Sequence edits in a minibinder designed against a PDZ domain-containing protein

Target sequence: VENGWVLVEALLQGGAPWGFTLQGGLEHGEPLIISKVEEGGKADSLERPLHVGDELVIINDVELSGFRQEAIALVKGSYKTLKITIRRYTCLHSCVS

Starting binder sequence: PEEYRAGENEEYTLEDIRVMITAQLDSMREKVERGEPLEEISRRFKKFLKFIIEQYGKKFEGSEEFKRLVEYAERKEREYEEEYRRLQQ

In silico complex, binder last:
């Protein structure tokens, strides 16, 4: 594989705040990404923490279109839990045989 | 571009619902045009609509505008399914 990425599923529990910030989105022709992860917040405290630069692709089993306002609306409606799937790009050079 | 801090206690509105429905209809249309299996396209959109009604519908119970949004979504779903079938001819 010359280029690759992985999907990371995160289940945030215990209610808001979730501990991350979004930026970008299709409204501006950009990917929808995590722009900040609050130190010690729920997103930072996961077994596989969220990272700045992770691209959001699914929220609560709804495949995102890419519009930021859609993602915001889904987060607003998440009361006790928020499940998100992000795409994270990986280094390809470790795969050279 | 504005940042959004996830999970502050915010009131969602009918505009939020309209945005979600519009975005998902656009996604459905793209999948129809790409020729993805209609059964899966329809299943995902119906699951999405059920989620919207169950998750967001209680706040807007009795709202004619919400009812119209859901009816619009269902009508557009049927239109895209019909378009898919025409593309198979």
């Amino acid at each position: 594989v010359e280029n690759g990425w992985v999907l990371v599923e995160a289940l945030l529990q215990g209610g808001a705040p979730w501990g991350f910030t979004l930026q970008g989105g299709l409204e501006h022709g950009e990917p929808l990404i995590i722009s900040k992860v609050e130190e010690g917040g729920k997103a930072d405290s996961l077994e596989r923490p969220l990272h700045v630069g992770d691209e959001l692709v699914i929220i609560n089993d709804v495949e995102l279109s890419g519009f930021r306002q859609e993602a915001i609306a889904l987060v607003k409606g998440s009361y006790k839990t928020l499940k998100i799937t992000i795409r994270r790009y990986t280094c390809l050079h470790s795969c050279v045989s | 571009p504005e940042e959004y801090r996830a999970g502050e206690n915010e009131e969602y509105t009918l505009e939020d619902i309209r945005v979600m429905i519009t975005a998902q209809l656009d996604s459905m249309r793209e999948k129809v045009e790409r020729g993805e299996p209609l059964e899966e396209i329809s299943r995902r959109f119906k699951k999405f609509l059920k989620f919207i009604i169950e998750q967001y519908g209680k706040k807007f119970e009795g709202s004619e505008e919400f009812k119209r949004l859901v009816e619009y979504a269902e009508r557009k779903e049927r239109e895209y399914e019909e378009e898919y079938r025409r593309l198979q001819q």

All structures and effects on binding described here come from computation rather than experiment.

(1) Gly7Asn/Arg44Lys made predicted binding stronger than that of the starting binder. In a binder loop, Gly7 had only grazed the target, whereas Asn7 packed against target Pro17. In the binder's second helix, Arg44 had lacked a steady partner, whereas Lys44 formed a salt bridge with target Glu63. Either gain could have contributed. This mutant became the reference, the design on which further edits were made and against which they were judged.

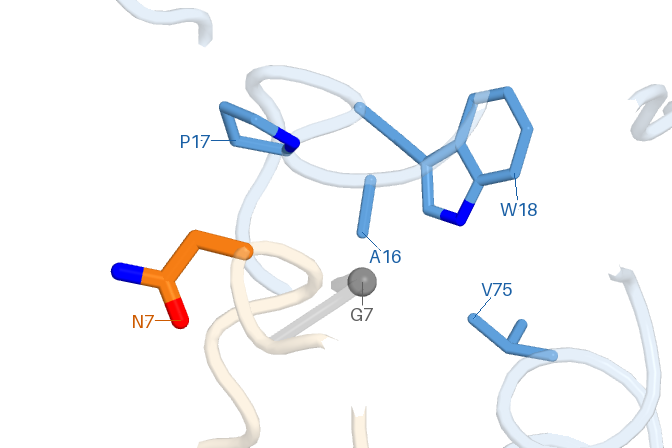
Gly7Asn beside target Ala16, Pro17, Trp18 and Val75, with the old side chain in gray, the new one in orange and target residues in blue. Only one of the repeated predictions is pictured each time, with dashes for its possible hydrogen bonds; the text goes by what most predictions agree on, which may be fewer bonds.

(2) Val19Asn/Met20Pro was predicted to be highly deleterious, and the binder could not be placed reliably. In its first helix, Val19 had rested on target Gln69, and Met20 on target Ala73 and Leu74. Proline disrupts helical hydrogen bonding and asparagine is polar, so both helix shape and nonpolar packing may have suffered.

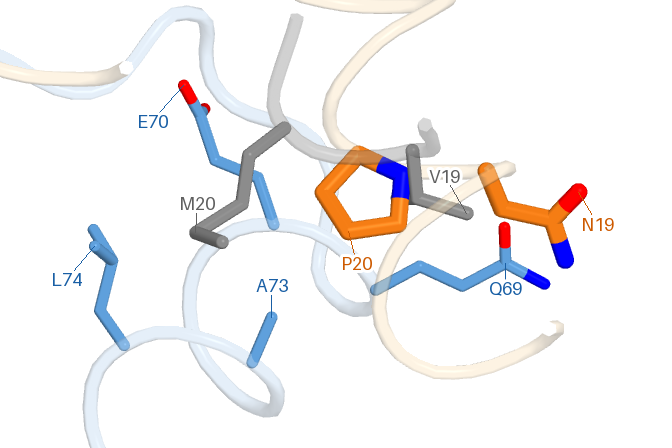
Val19Asn/Met20Pro with target Gln69, Glu70, Ala73 and Leu74.

(3) With Glu8Gln/Gln24Asn, the binder was far less likely to bind, by the model, and its position was uncertain. Loop residue Glu8 had hardly met the target, but Gln24 in the first helix had hydrogen-bonded to target Glu70 and the backbone of target Glu63. Asparagine carries the same amide on a shorter chain and perhaps could not reach these partners.

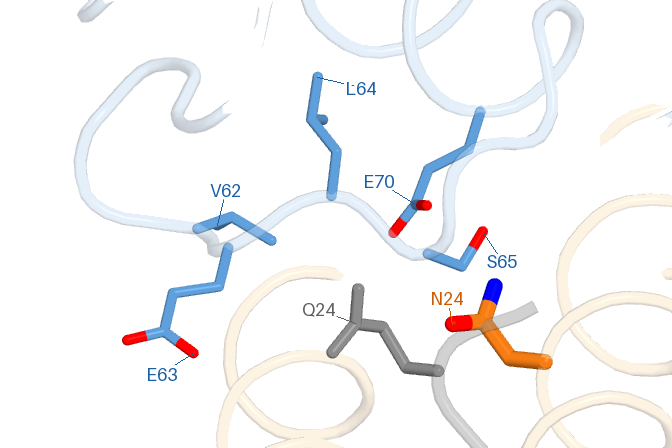
Gln24Asn with target Val62, Glu63, Leu64, Ser65 and Glu70.

(4) Asn7Gly/Lys44Val weakened predicted binding. The restored glycine only brushed target Pro17, and the short, uncharged valine could not keep the salt bridge to target Glu63. Binder Glu2 also lost its salt bridge to target Arg68. Because both positions changed together again, their contributions remained unresolved.

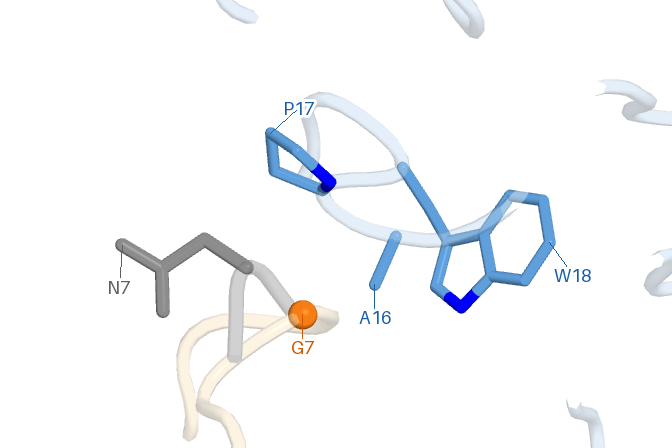
Asn7Gly with target Ala16, Pro17 and Trp18.

(5) For Glu11Arg/Val19Ala, the predicted effect was strongly negative, and no dependable placement emerged. Binder loop residue Glu11 had lain at the edge of target Lys76, where arginine might be repelled. Alanine also offered less surface to target Gln69 than valine had.

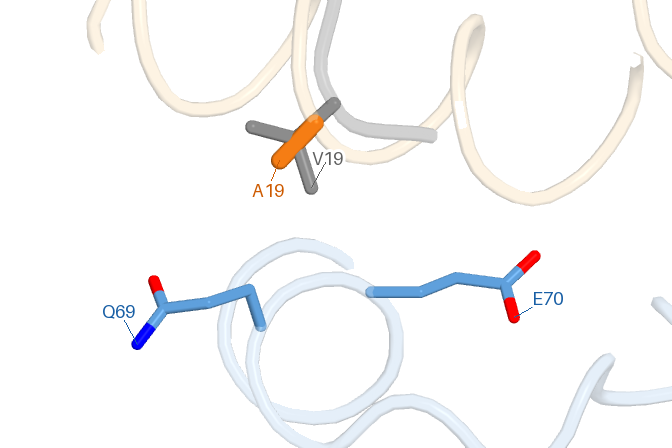
Val19Ala with target Gln69 and Glu70.

(6) Glu3Met/Phe48Leu was predicted to be very harmful. Near the binder's N-terminus, Met3 kept the packing on target Thr21 and added target Gln23, while Leu48 in the second helix still met target Val62. Although binder Asp16 left target Ala73, the contacts did not explain so large a decline.

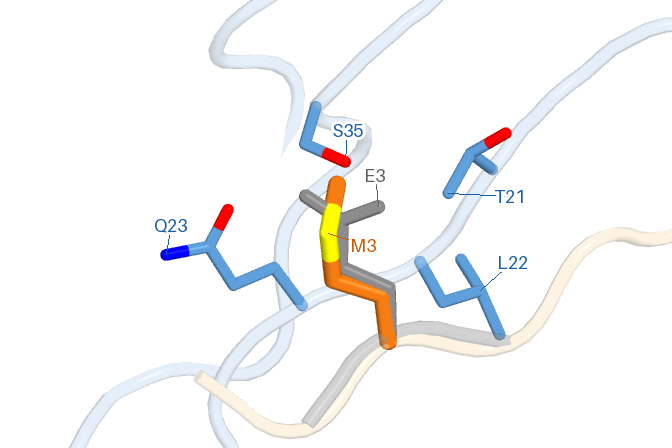
Glu3Met with target Thr21, Leu22, Gln23 and Ser35.

(7) Predicted binding was much weaker for Ala6Met/Tyr56His. Ala6, in the binder's strand, had paired its backbone with target Trp18 and Phe20. Met6 kept only the Phe20 pairing and reached target Leu22, Ile72 and Val75, while binder Tyr4 lost its packing on Leu22 and Val75, which suggested crowding. In the second helix, His56 lacked the tyrosine's hydrogen bonds to the target backbone at Ala73 and Leu74.

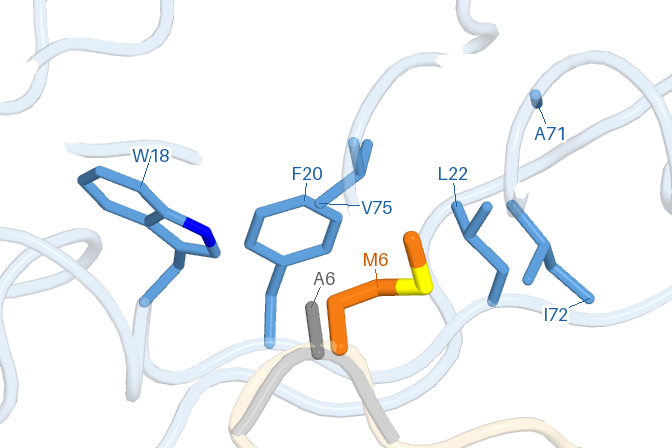
Ala6Met with target Trp18, Phe20, Leu22, Ile72 and Val75.

(8) Glu10Asp/Phe51Leu was predicted to be beneficial. Binder loop residue Asp10 packed on target Lys76 as the glutamate had, while Leu51 in the second helix largely gave up the phenylalanine's packing on target Val62 and Leu74. Binder Tyr56 now packed on that leucine and hydrogen-bonded to target Asn60, and binder Glu11 gained a backbone hydrogen bond to target Lys76. The smaller side chains may have let their neighbours settle. This mutant became the new reference.

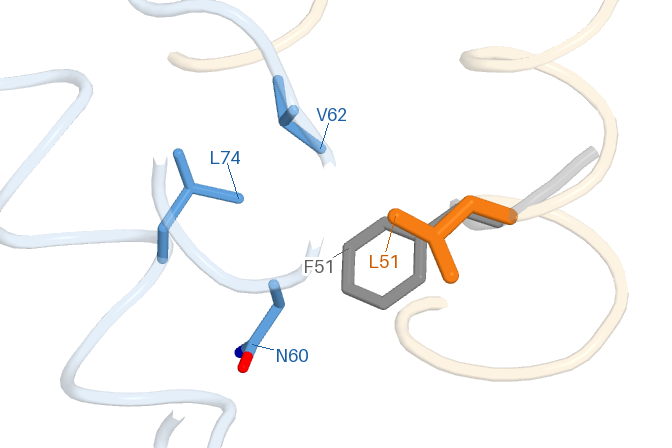
Phe51Leu with target Asn60, Val62 and Leu74.

(9) Asn7Ser/Met20Asp had a large negative predicted effect. Ser7 stayed on target Pro17 but lacked the hydrogen bond that Asn7 made to target Glu38 in the reference. The binder shifted, with Asp20 forming a salt bridge to target Lys42 and binder residues 10 to 12 leaving target Lys76. A charge was probably ill suited to the methionine's nonpolar site on target Ala73 and Leu74.

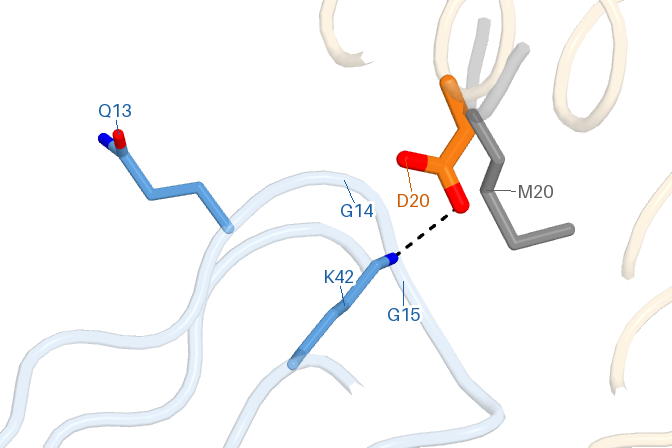
Met20Asp with target Gln13, Gly14, Gly15 and Lys42, the old binder superimposed on the new pose.

(10) Asn9Asp/Met20Lys made binding far less likely, by the model, which found no convincing arrangement of the complex. Binder loop residue Asn9 had scarcely contacted target Ala16, leaving the replacement of Met20 as the likelier cause. The patch at target Ala73 and Leu74 seemed to accept neither sign of charge.

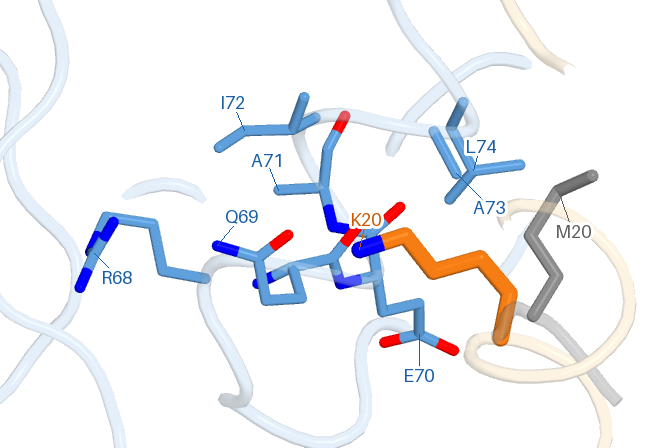
Met20Lys with target residues Arg68 to Leu74, the mutant superimposed on the earlier design's pose.

(11) Asn7Asp/Tyr56Phe was predicted to be harmful. Asp7 placed a negative charge near target Glu38, whose salt bridge with binder Arg5 disappeared. Phe56 retained the packing on target Leu74 and Gly77 but, lacking a hydroxyl, lost the hydrogen bonds to target Asn60 and the Leu74 backbone. Either change could account for the decline.

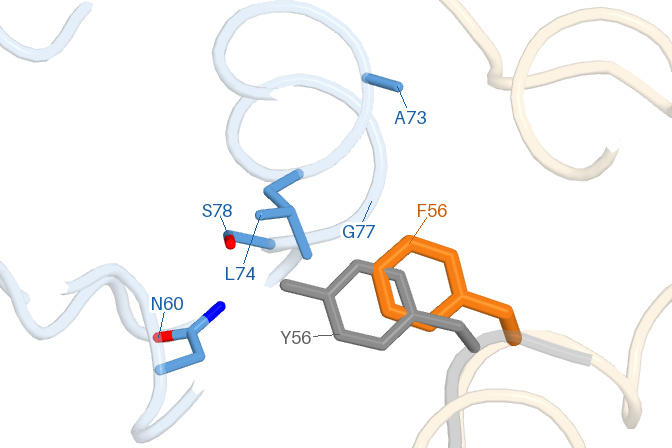
Tyr56Phe with target Asn60, Ala73, Leu74, Gly77 and Ser78.

(12) Asn7Trp/Tyr56Met left predicted binding far weaker. The bulky Trp7 lay against target Phe20, Thr21, Leu22 and Val75 instead of Pro17 and Glu38, and binder Glu3 and Arg5 lost contacts, suggesting a displaced strand. Met56 retained only the packing on target Gly77.

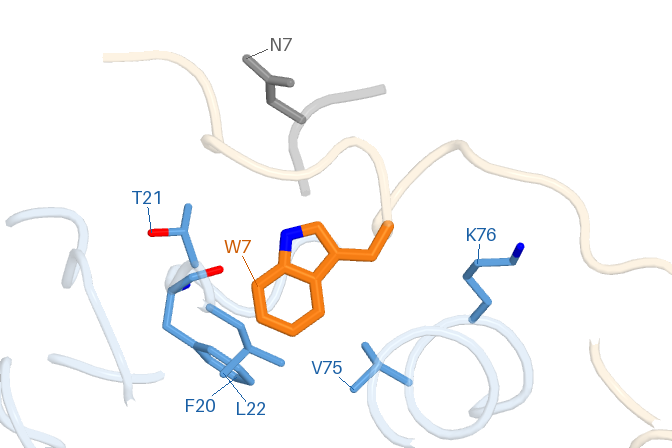
Asn7Trp with target Phe20, Thr21, Leu22, Val75 and Lys76, the old binder superimposed on the new pose.

(13) The predicted effect of Tyr4Trp/Tyr56Arg was severely negative. In the binder's strand, Trp4 preserved the backbone pairing with target Leu22 and the packing on target Ile72 and Val75. Arg56 hydrogen-bonded to target Gly77 and Ser78 but abandoned target Asn60 and Leu74. The lost contacts pointed to position 56, although a cost from the larger tryptophan could not be excluded.

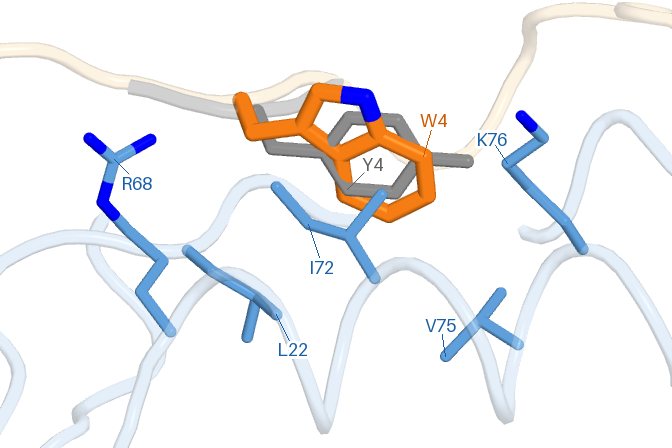
Tyr4Trp with target Leu22, Arg68, Ile72, Val75 and Lys76.

(14) Ala6Gln/Phe48Tyr was predicted to be deleterious. Tyr48 still packed on target Val62. Gln6 hydrogen-bonded to the backbone of target Trp18 and Phe20 and extended to target Val75, which binder Tyr4 no longer touched, while binder Asn7 left target Pro17. As with methionine, a long side chain at position 6 appeared to crowd its neighbours.

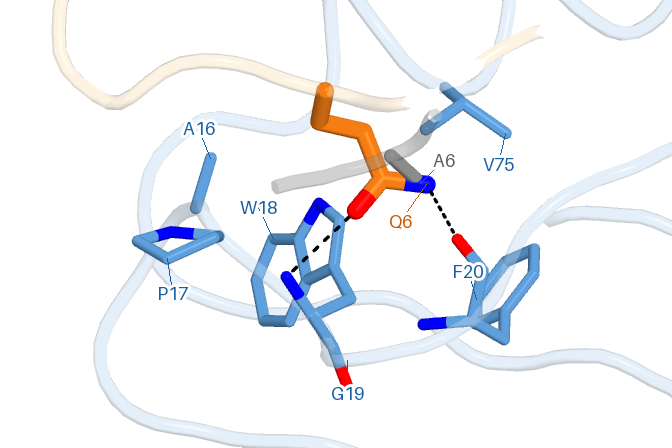
Ala6Gln with target Pro17, Trp18, Gly19, Phe20 and Val75.

(15) By the model, Tyr12Ile/Leu51Phe was much less likely to bind. Binder loop residue Ile12 kept the tyrosine's contact with target Gly77 but not with Lys76. Phe51 regained packing on target Val62 and Leu74, yet binder Tyr56 lost its hydrogen bonds to target Asn60 and Leu74, so the two rings may have competed for space.

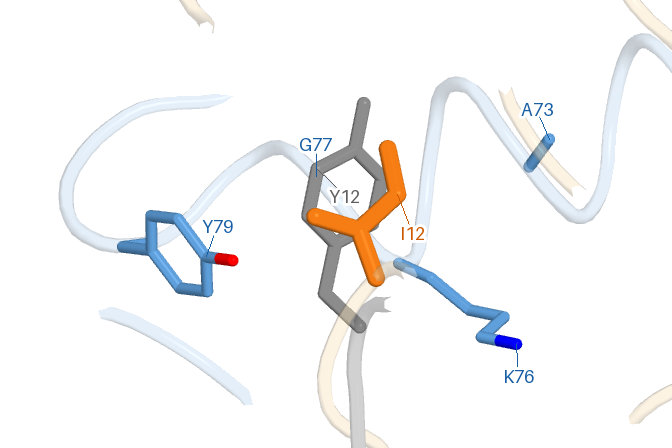
Tyr12Ile with target Ala73, Lys76, Gly77 and Tyr79.

(16) Predicted binding was weaker with Tyr12Val/Val19Phe. Val12 touched target Lys76 but no longer Gly77, and Phe19 added target Phe67 to its contact with Gln69. Binder Asp16 and Ala23 lost their packing on target Lys76 and Glu70, respectively, perhaps because the ring nudged the first helix.

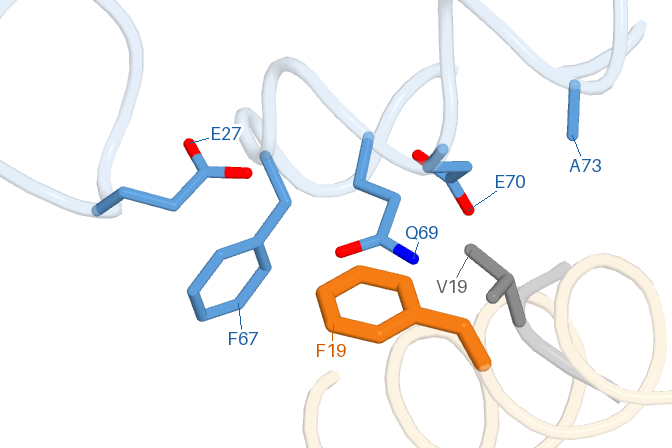
Val19Phe with target Glu27, Phe67, Gln69, Glu70 and Ala73.

(17) Val19Lys/Leu51Asn had a negative predicted effect. Lys19 still packed on target Gln69, and Asn51, like the leucine, only skimmed the target. Binder Lys31 lost its salt bridge to target Glu63, but the contacts at the edited positions offered no clear explanation.

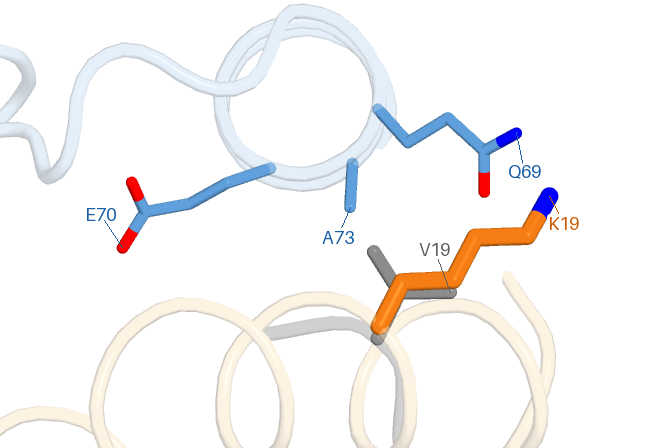
Val19Lys with target Gln69, Glu70 and Ala73.

(18) Ala6Ser/Val19Ala was predicted to be neutral, and the reference was retained. Ser6 packed and hydrogen-bonded at target Trp18 but lost Phe20, while Ala19 still met target Gln69. Small residues thus seemed acceptable at both positions. This cast suspicion on Glu11Arg in mutant 5, although that mutant had a different parent.

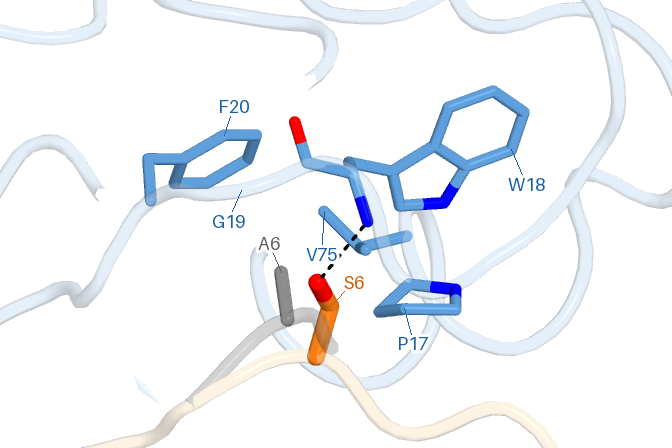
Ala6Ser with target Pro17, Trp18, Gly19, Phe20 and Val75.

(19) Leu51Asn/Tyr56Leu greatly weakened predicted binding. Asn51 remained marginal to the interface, while Leu56 packed on target Tyr79 and made none of the tyrosine's contacts with target Asn60, Leu74 and Gly77. Asn51 had been less costly in mutant 17, which suggested that losing Tyr56 added to the damage.

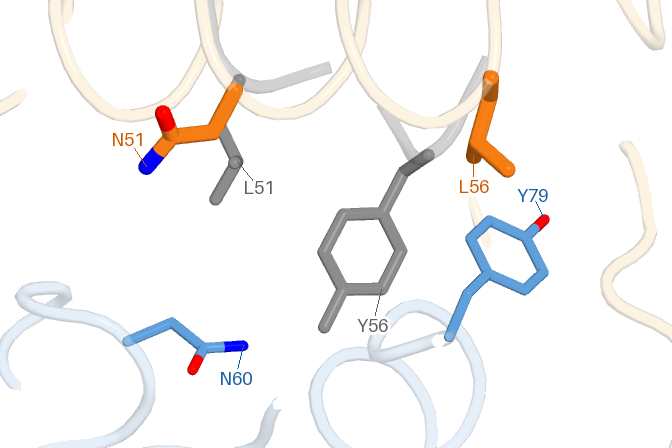
Leu51Asn/Tyr56Leu with target Asn60 and Tyr79, the old binder superimposed on the new pose.

The best design was mutant 8, which carried Gly7Asn/Glu10Asp/Arg44Lys/Phe51Leu. Its interface was modelled with confidence, and its predicted binding was far stronger than that of the starting binder.

Final binder sequence: PEEYRANENDEYTLEDIRVMITAQLDSMREKVERGEPLEEISRKFKKFLKLIIEQYGKKFEGSEEFKRLVEYAERKEREYEEEYRRLQQ

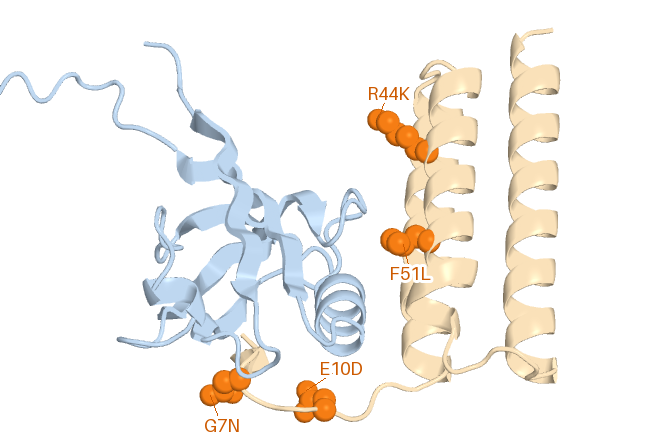
The whole final complex, with the target in pale blue, the binder in pale orange and side chains that differ from the start as orange spheres.

Because edits came in pairs, preferences at single positions remained inferences. The predictions favored a binder strand paired with target Trp18, Phe20 and Leu22, with Tyr4 on target Ile72 and Val75 and a small residue at position 6. Beside it, binder Arg5 and the neutral amide of Asn7 engaged target Glu38. In the binder's helices, they favored nonpolar Met20 on target Ala73 and Leu74, a small residue at 19, and the reach of Gln24 toward target Glu63 and Glu70. Tyr56 supplied both a ring and a hydroxyl near target Asn60, Leu74 and Gly77, with leucine preferred to phenylalanine at nearby position 51. Complementary charges flanked these contacts: binder Lys31 and Lys44 at target Glu63, and acidic binder residues with Tyr12 around target Lys76. The predictions argued against charge or proline at binder position 20, bulk at 6, 7 or 19, like charges near target Glu38 or Lys76, and every tested replacement of binder Tyr12 or Tyr56.